The target was a HEPN domain-containing protein from Streptosporangiaceae, or possibly one domain of it: MRWTLGEDTIRRLLTERELQRVQLARETAKTMLAAAESHLASVGKIRDDDPEGAYTLCYDAARKACAALLQAQGLRATSAGGHIALKDAVVAQFASTPEGRPLRRLDQMRRRRNVVEYGSQPGESVTAAELCGQVMTRLDLF

The starting design was a 93-residue minibinder with three helices: SMDDEIDEALLLAFYMAVNKYKAILYAELMEKGPDITEKDIIEYKIKFLKVAVRLLKIFIKNVNNKEFKKLAKKELKKVKKKLKEAKKKRKKN

Computed backbone of the complex, before any changes:
């Protein structure tokens, strides 16, 4: 998927200097796979003894993946934009498509929104199992 | 619970890792330019499917949620089938 989806959001973030254009950088598939495998396996090893560390490791891995996706497009978040501009740029490009829809839901959940108070959070709700199913059906789409 | 939060965070990390891999492989394929062949596409699809199998296995091993495991195991079977079909198609070409 190219970043033509979400162009208005990308343009705004560039204009506001929350994103910047950078030289393309590429990570090899081998290096990225080794890192991803290590991060996912480490969560399992530490989650019983250091649950906050396991949670942090998951979100750091996801944040780094978002940064890598943007760098493949020649984009990087500035210090002014931070993690919010990074997340907004990725979500704007992917969440409006069927392939990227789960990213929007997963982003909402990663902020530790484990309880939605009735009457204060109207809108669509999916169970964790339904979200996982959506992720699994979208693995080969992109 | 924290255990549930970790499983949902792990799901996110897993999905982002798969998407990052797809983007890297797509970029490598597009470096061939206009001379991309059907054989090239089949080879990159096989590379992606192998990675998906590996990451699914690791996700299944490290998630505690039983429904997540069930859904991921179901998808692993589908991905393994697609990998076999792609390898068969490669042989024909």
């Amino acid at each position: 998927m190219r970043w033509t989806l979400g162009e208005d959001t990308i343009r705004r973030l560039l204009t506001e200097r929350e994103l910047q254009r950078v030289q393309l950088a590429r990570e090899t598939a081998k290096t990225m796979l080794a890192a991803a495998e290590s991060h996912l396996a480490s969560v399992g090893k530490i989650r019983d003894d250091d649950p906050e560390g396991a949670y942090t490791l998951c979100y750091d891995a996801a944040r780094k993946a978002c940064a890598a996706l943007l760098q493949a497009q020649g984009l990087r978040a500035t210090s002014a934009g931070g993690h919010i501009a990074l997340k907004d740029a990725v979500v704007a490009q992917f969440a409006s498509t069927p392939e990227g829809r789960p990213l929007r839901r997963l982003d909402q959940m990663r902020r530790r929104r484990n309880v939605v108070e009735y009457g204060s959070q109207p809108g669509e709700s999916v169970t964790a199992a339904e979200l996982c199913g959506q992720v699994m059906t979208r693995l080969d789409l992109f | 619970s924290m255990d549930d939060e970790i499983d949902e965070a792990l799901l996110l990390a897993f999905y982002m890792a798969v998407n990052k891999y797809k983007a890297i492989l797509y970029a490598e394929l597009m470096e061939k330019g206009p001379d991309i062949t059907e054989k090239d596409i089949i080879e990159y699809k096989i590379k992606f499917l192998k990675v998906a199998v590996r990451l699914l296995k690791i996700f299944i091993k490290n998630v505690n949620n039983k429904e997540f495991k069930k859904l991921a195991k179901k998808e692993l079977k589908k991905v393994k089938k697609k990998l076999k079909e792609a390898k068969k198609k490669r042989k024909k070409n």

The site was largely helical. The binder's first helix ran from the target's Arg47, Pro51 and Tyr55 across a nonpolar stretch around Cys58 and Ala65, while its other helices reached the target's Glu37, Met136 and Asp140. All the structures and binding effects you'll hear about were computed, and none was tested experimentally. Each mutant was compared with the parent, meaning the best design up to then.

Let's talk about F14L with K82M. The pair didn't change predicted binding. The binder's Phe14 had touched the target's Val135, Met136 and Leu139, and leucine kept only Leu139. Met82 traded a salt bridge to the target's Asp140 for packing against it and Phe142. Gains and losses may have balanced, and the parent stayed.

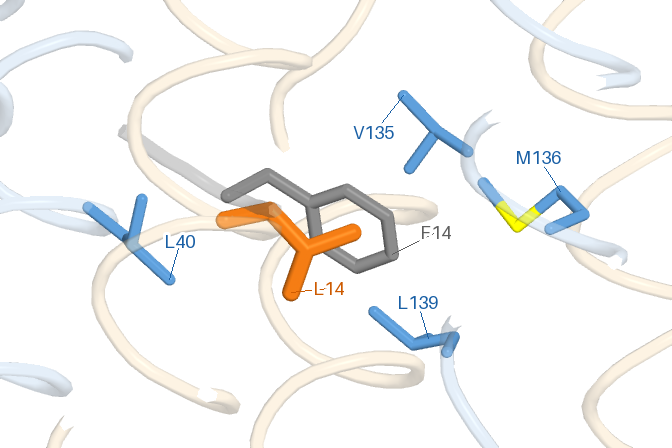
F14L beside the target's Leu40, Val135, Met136 and Leu139, with the old side chain gray, the new one orange and target residues blue. Here and below, any dashes link polar atoms that lie close in one sampled model; the discussion ignores those that don't recur across predictions.

Between the parent and the mutant carrying I6K and L10F, the better predicted binder was the parent, by far. The binder's Ile6 had rested against the target's Arg47, Pro51 and Ala54, and Leu10 against Leu40, Val43 and Cys58. The mutant couldn't be placed reliably, so it offered no contacts to examine. A positive charge beside that arginine was a plausible problem, though the changes weren't separated.

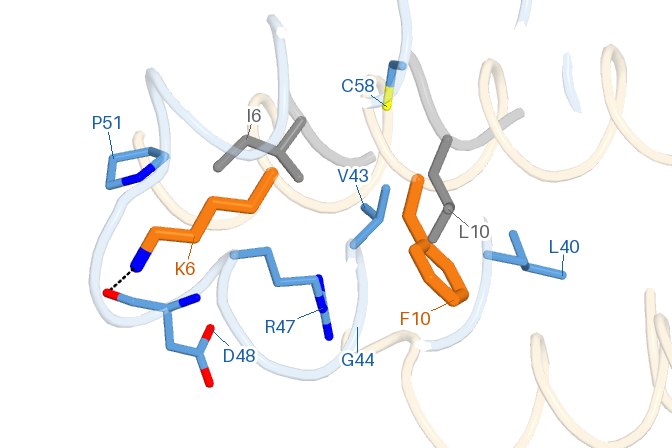
I6K and L10F near the target's Leu40, Val43, Arg47, Pro51 and Cys58.

L11V, N62S and E75S together were predicted to improve binding. Val11 kept the target's Leu131 and Cys132 while giving up Leu106 and Val135. Ser62 lost asparagine's contact with the target's Gly44, kept the backbone hydrogen bond to Arg47, and added a bond to the backbone of Leu40. Ser75 gained one to the backbone of the target's Met136. Short hydroxyl side chains may suit such close approaches between helices. All three changes went into the new parent.

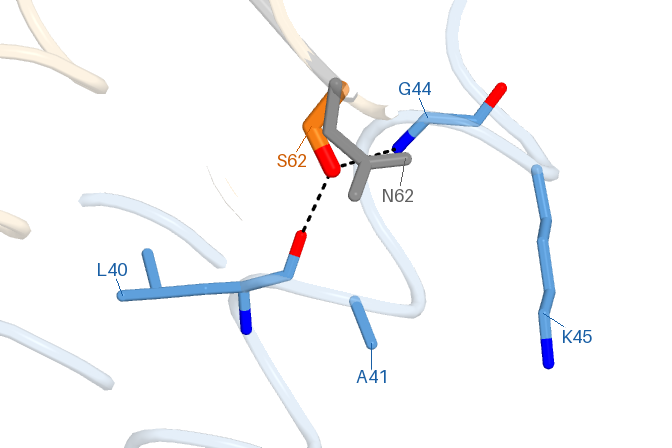
N62S next to the target's Leu40, Ala41, Gly44 and Lys45.

E5D with F14I was expected to leave complex formation unaffected. Though shorter than glutamate, Asp5 still touched the target's Tyr55 and paired with Arg112. Ile14 left phenylalanine's partners for the target's Leu40, apparently exchanging one nonpolar surface for another. Neither change was kept.

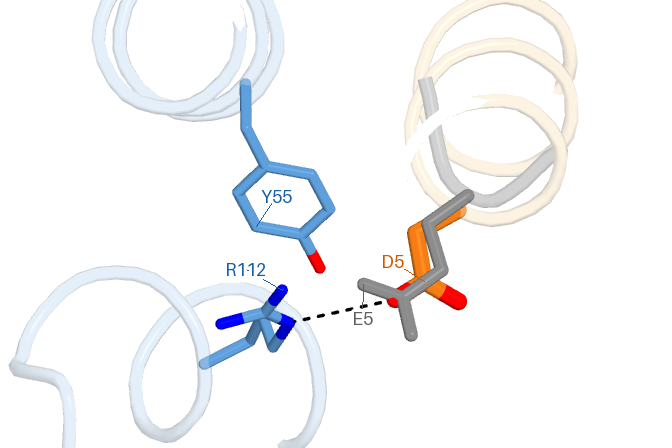
E5D with the target's Tyr55 and Arg112.

The computed outcome of L10F, Y15F and V18E was a complex about as stable as before, so the parent remained. Phe10 added the target's Leu40 to leucine's contacts with Val43 and Cys58. Phe15 retained tyrosine's packing on the target's Pro102, Leu131 and Val135, and Glu18 touched Leu139 as valine had. Since a ring could fit at position 10, suspicion for the earlier loss shifted toward I6K.

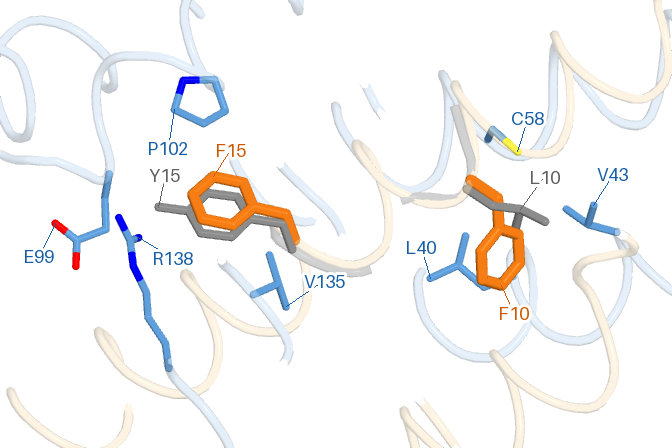
Y15F and L10F among the target's Leu40, Val43, Cys58, Pro102 and Val135.

Now let's talk about I6K with A72L. This pair was predicted to hurt binding badly, and was dropped. Again no dependable arrangement emerged. The binder's Ala72 had sat against the target's Met136, where leucine might have been crowded, but lysine in place of Ile6 was what both large losses had shared.

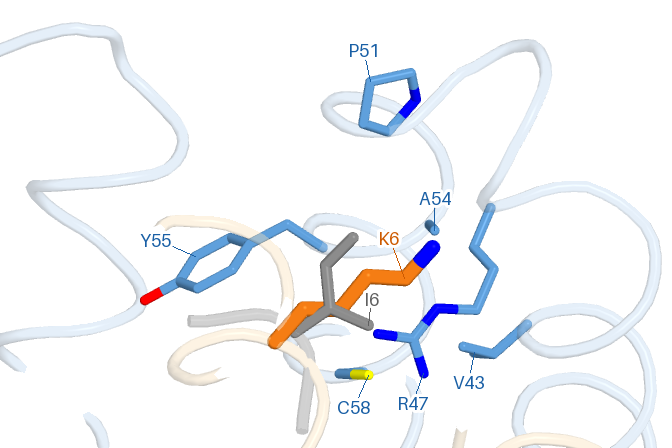
I6K laid onto the earlier design's pose, near the target's Arg47, Pro51, Ala54 and Tyr55.

Of the parent and the mutant with Y21F and L55K, neither was expected to bind better. Without the hydroxyl, the binder's Phe21 lost its hydrogen bond to the target's Glu37 but stayed against Leu33. Meanwhile the binder's Lys55 made a salt bridge to that glutamate, which leucine had merely touched. One polar interaction perhaps replaced the other, and the parent stood.

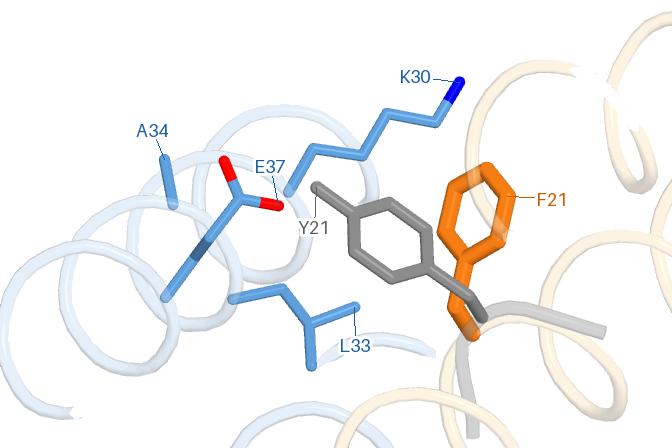
Y21F beside the target's Lys30, Leu33, Ala34 and Glu37.

L12A with K20M strengthened predicted binding. The binder's Leu12 had leaned on the target's Pro102, Arg105 and Met109, whereas alanine only grazed that area. Met20 kept lysine's contacts with the target's Ala65, Cys66 and Leu69, and also reached Phe94 and Leu103. This nonpolar pocket would be a costly place to bury a charge, which made methionine an attractive explanation, although Ala12 may have contributed. Both were carried forward.

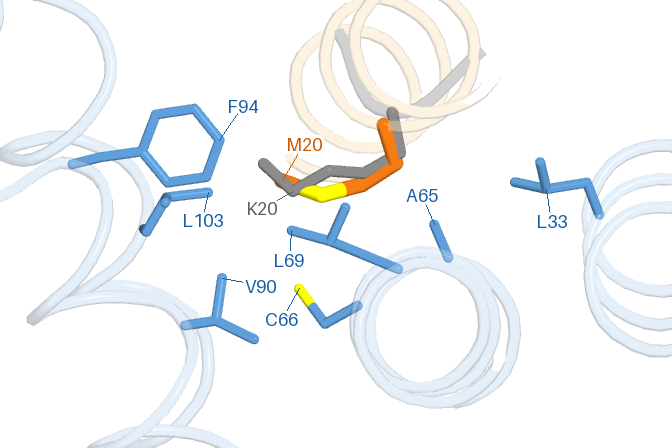
K20M among the target's Ala65, Cys66, Leu69, Phe94 and Leu103.

Y21L and L71A together were expected neither to favor nor to disfavor complex formation, and were set aside. Leu21 held on to the target's Leu33 and lost Glu37, again suggesting that tyrosine's hydrogen bond was dispensable. The binder's Leu71 had only brushed the target's Cys132 and Met136, and alanine still touched the methionine.

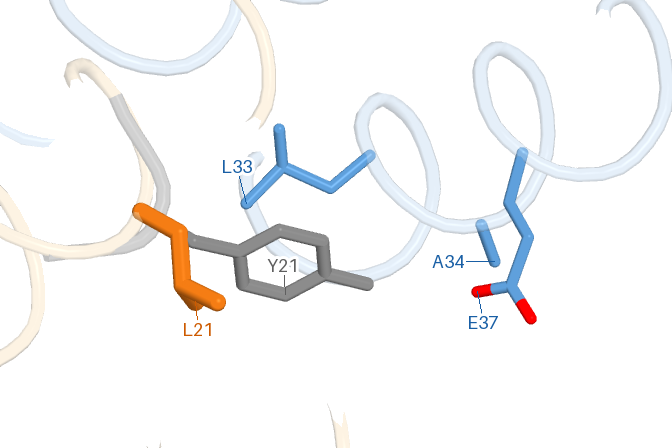
Y21L with the target's Leu33, Ala34 and Glu37.

The predicted outcome of I6E, L56Y and F59I was a greatly destabilized complex, leaving the parent in place. No trustworthy structure resulted. Besides Ile6, the changes replaced the binder's Leu56 and Phe59, which between them had covered the target's Cys132, Met136 and Leu139. Any of the three could have been responsible, but a negative charge at position 6, despite the nearby arginine, brought no rescue in this company.

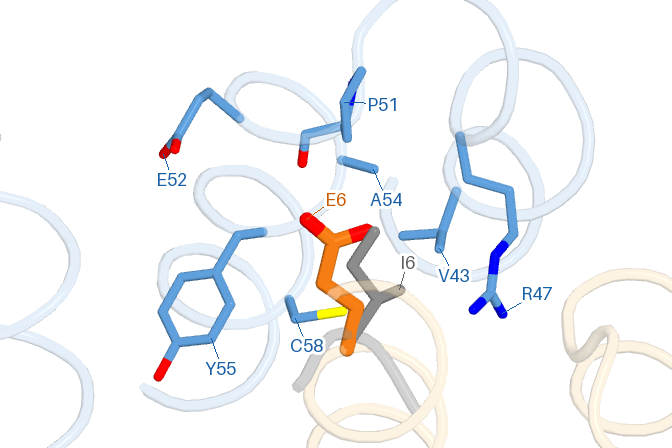
I6E laid onto the earlier design's pose, near the target's Arg47, Pro51, Glu52 and Ala54.

Let's turn to I6M with M20K. These were predicted to weaken binding severely, and weren't kept. Lys20 let go of the target's Phe94 and Leu103, returning a charge to the pocket. Met6 kept isoleucine's partners and added the target's Val43 and Tyr55, yet the binder's neighboring Met2 and Glu5 lost contacts. Perhaps position 6 needed isoleucine's compact, branched shape as well as its nonpolar character.

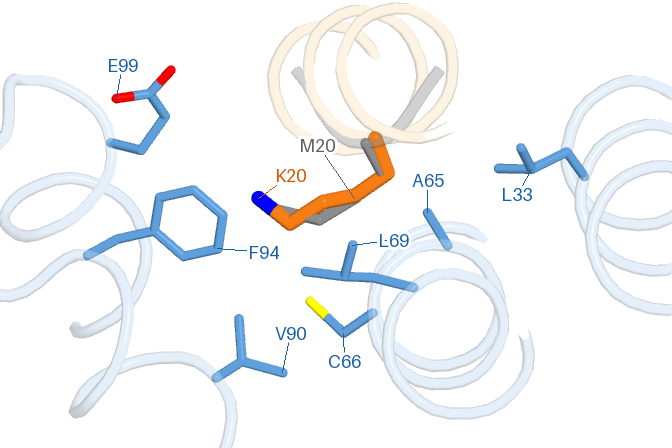
M20K near the target's Ala65, Cys66, Leu69, Val90 and Phe94.

Between the parent and the mutant carrying A9G and A23V, the predictions picked neither. Gly9 lost alanine's packing on the target's Tyr55 and scarcely reached Cys58. Val23 filled in against the target's Leu69 and Phe94, where alanine had hardly made contact, but the binder's Met20 lost Phe94. The packing seemed simply redistributed, and the parent was retained.

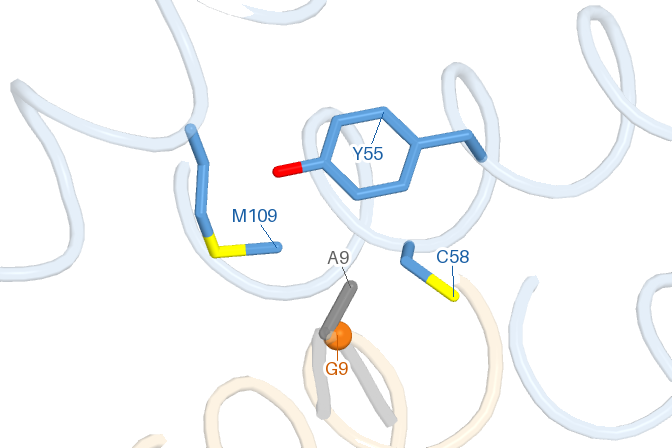
A9G beside the target's Tyr55, Cys58 and Met109.

M16Y with F68I made no real difference to modeled binding. Tyr16 kept most of methionine's packing and formed hydrogen bonds to the target's backbone at Leu103, Arg105 and Leu106. Ile68 met the target's Ala128, Ala129 and Cys132, just as phenylalanine had. The new bonds may only have repaid the cost of taking a hydroxyl out of water. Neither change went forward.

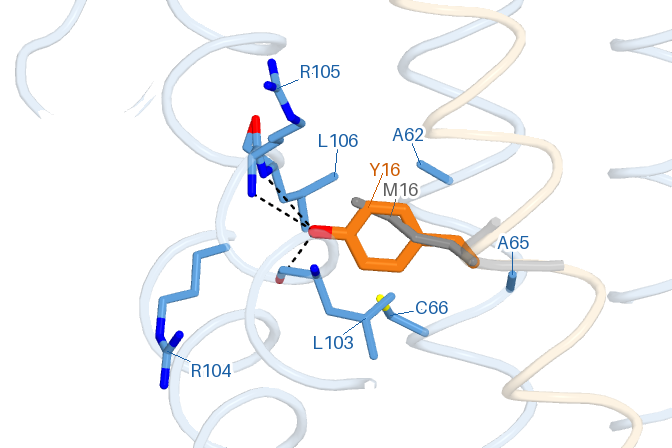
M16Y among the target's Ala62, Cys66, Leu103, Arg105 and Leu106.

F14K, A17T and M20F were expected to leave complex formation much as it was, so the parent stayed. The binder did shift. Lys14 abandoned phenylalanine's patch around the target's Met136, and Thr17, like alanine, made only glancing contacts. Phe20 stayed in the pocket, exchanging the target's Phe94 and Leu103 for Val90. Position 14 appeared forgiving, and position 20 seemed able to take another nonpolar shape.

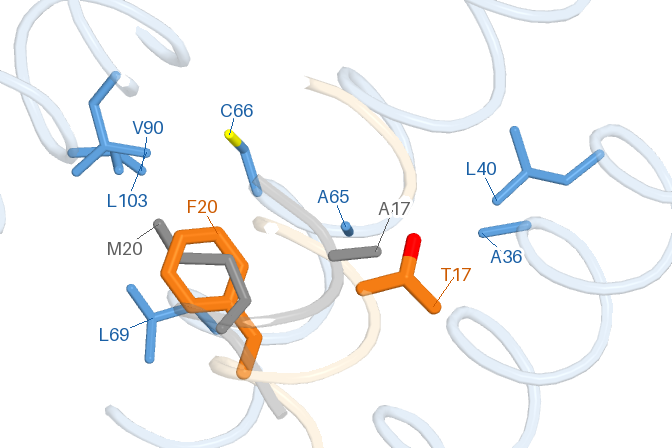
M20F and A17T near the target's Leu40, Ala65, Cys66, Leu69 and Val90.

The computed outcome of M16I with Y44W was a more stable complex, and this mutant became the parent. Ile16 kept the target's Ala62 and Leu103, gained Pro102, and released Cys66, Arg105 and Leu106. The binder's Ala9 and Ala12 now packed against the target's Met109. Trp44 touched the target's Phe142, as tyrosine had. A better-seated first helix or a broader ring could have helped, but the contacts didn't settle which.

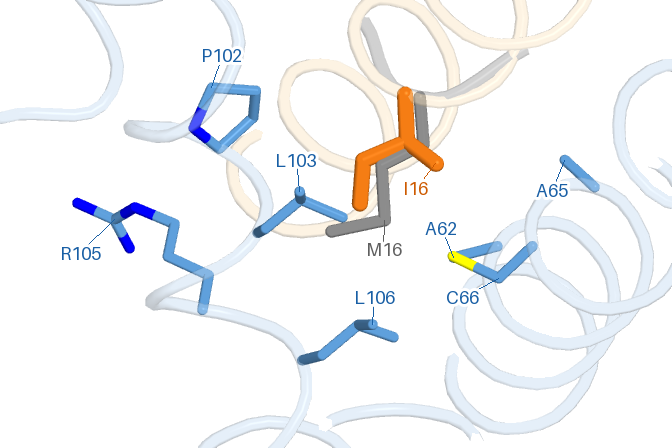
M16I with the target's Ala62, Cys66, Pro102, Leu103 and Leu106.

Let's talk about M20K with S62N. The pair was predicted to hurt binding, and was discarded. Lys20 lost methionine's contacts with the target's Cys66 and Val90. Asn62 kept serine's hydrogen bonds and added one to the backbone of the target's Gly44, so the charge in the pocket looked the likelier cause. The drop was smaller than when M20K came with I6M, hinting that I6M had carried a cost of its own.

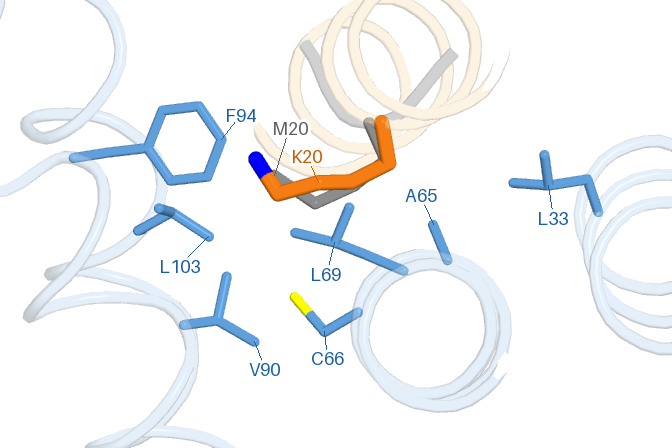
M20K among the target's Ala65, Cys66, Leu69, Val90 and Phe94.

The best design overall carried L11V, L12A, M16I, K20M, Y44W, N62S and E75S. It was predicted to bind far better than the start, with a confidently modeled interface: SMDDEIDEALVAAFYIAVNMYKAILYAELMEKGPDITEKDIIEWKIKFLKVAVRLLKIFIKSVNNKEFKKLAKKSLKKVKKKLKEAKKKRKKN

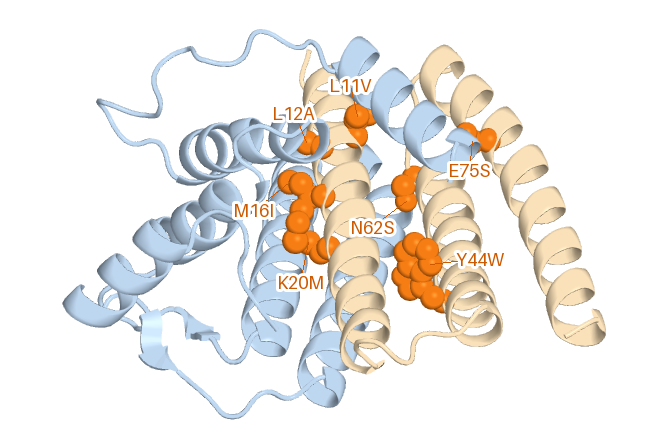
The whole final complex, with the target pale blue, the binder pale orange and side chains that differ from the start as orange spheres.

So what did this target want? The predictions favored isoleucine at binder position 6, against the target's Arg47 and Pro51, with the binder's Asp3 and Asp7 pairing with that arginine. They favored an uncharged, nonpolar side chain at 20, in the pocket around the target's Cys66, Leu69 and Phe94. Always as parts of combinations, they also favored compact nonpolar residues at binder positions 11, 12 and 16, tryptophan at 44 against the target's Phe142, and serines at 62 and 75 bonding to its backbone.

The binder's Leu56 and Phe59 covered the target's Met136 in the best design, though their importance was never isolated. Binder positions 14 and 21 tolerated variety, and extra contacts alone promised little. What the predictions argued against most consistently was replacing Ile6, whether with lysine, glutamate or methionine, and putting lysine back at position 20.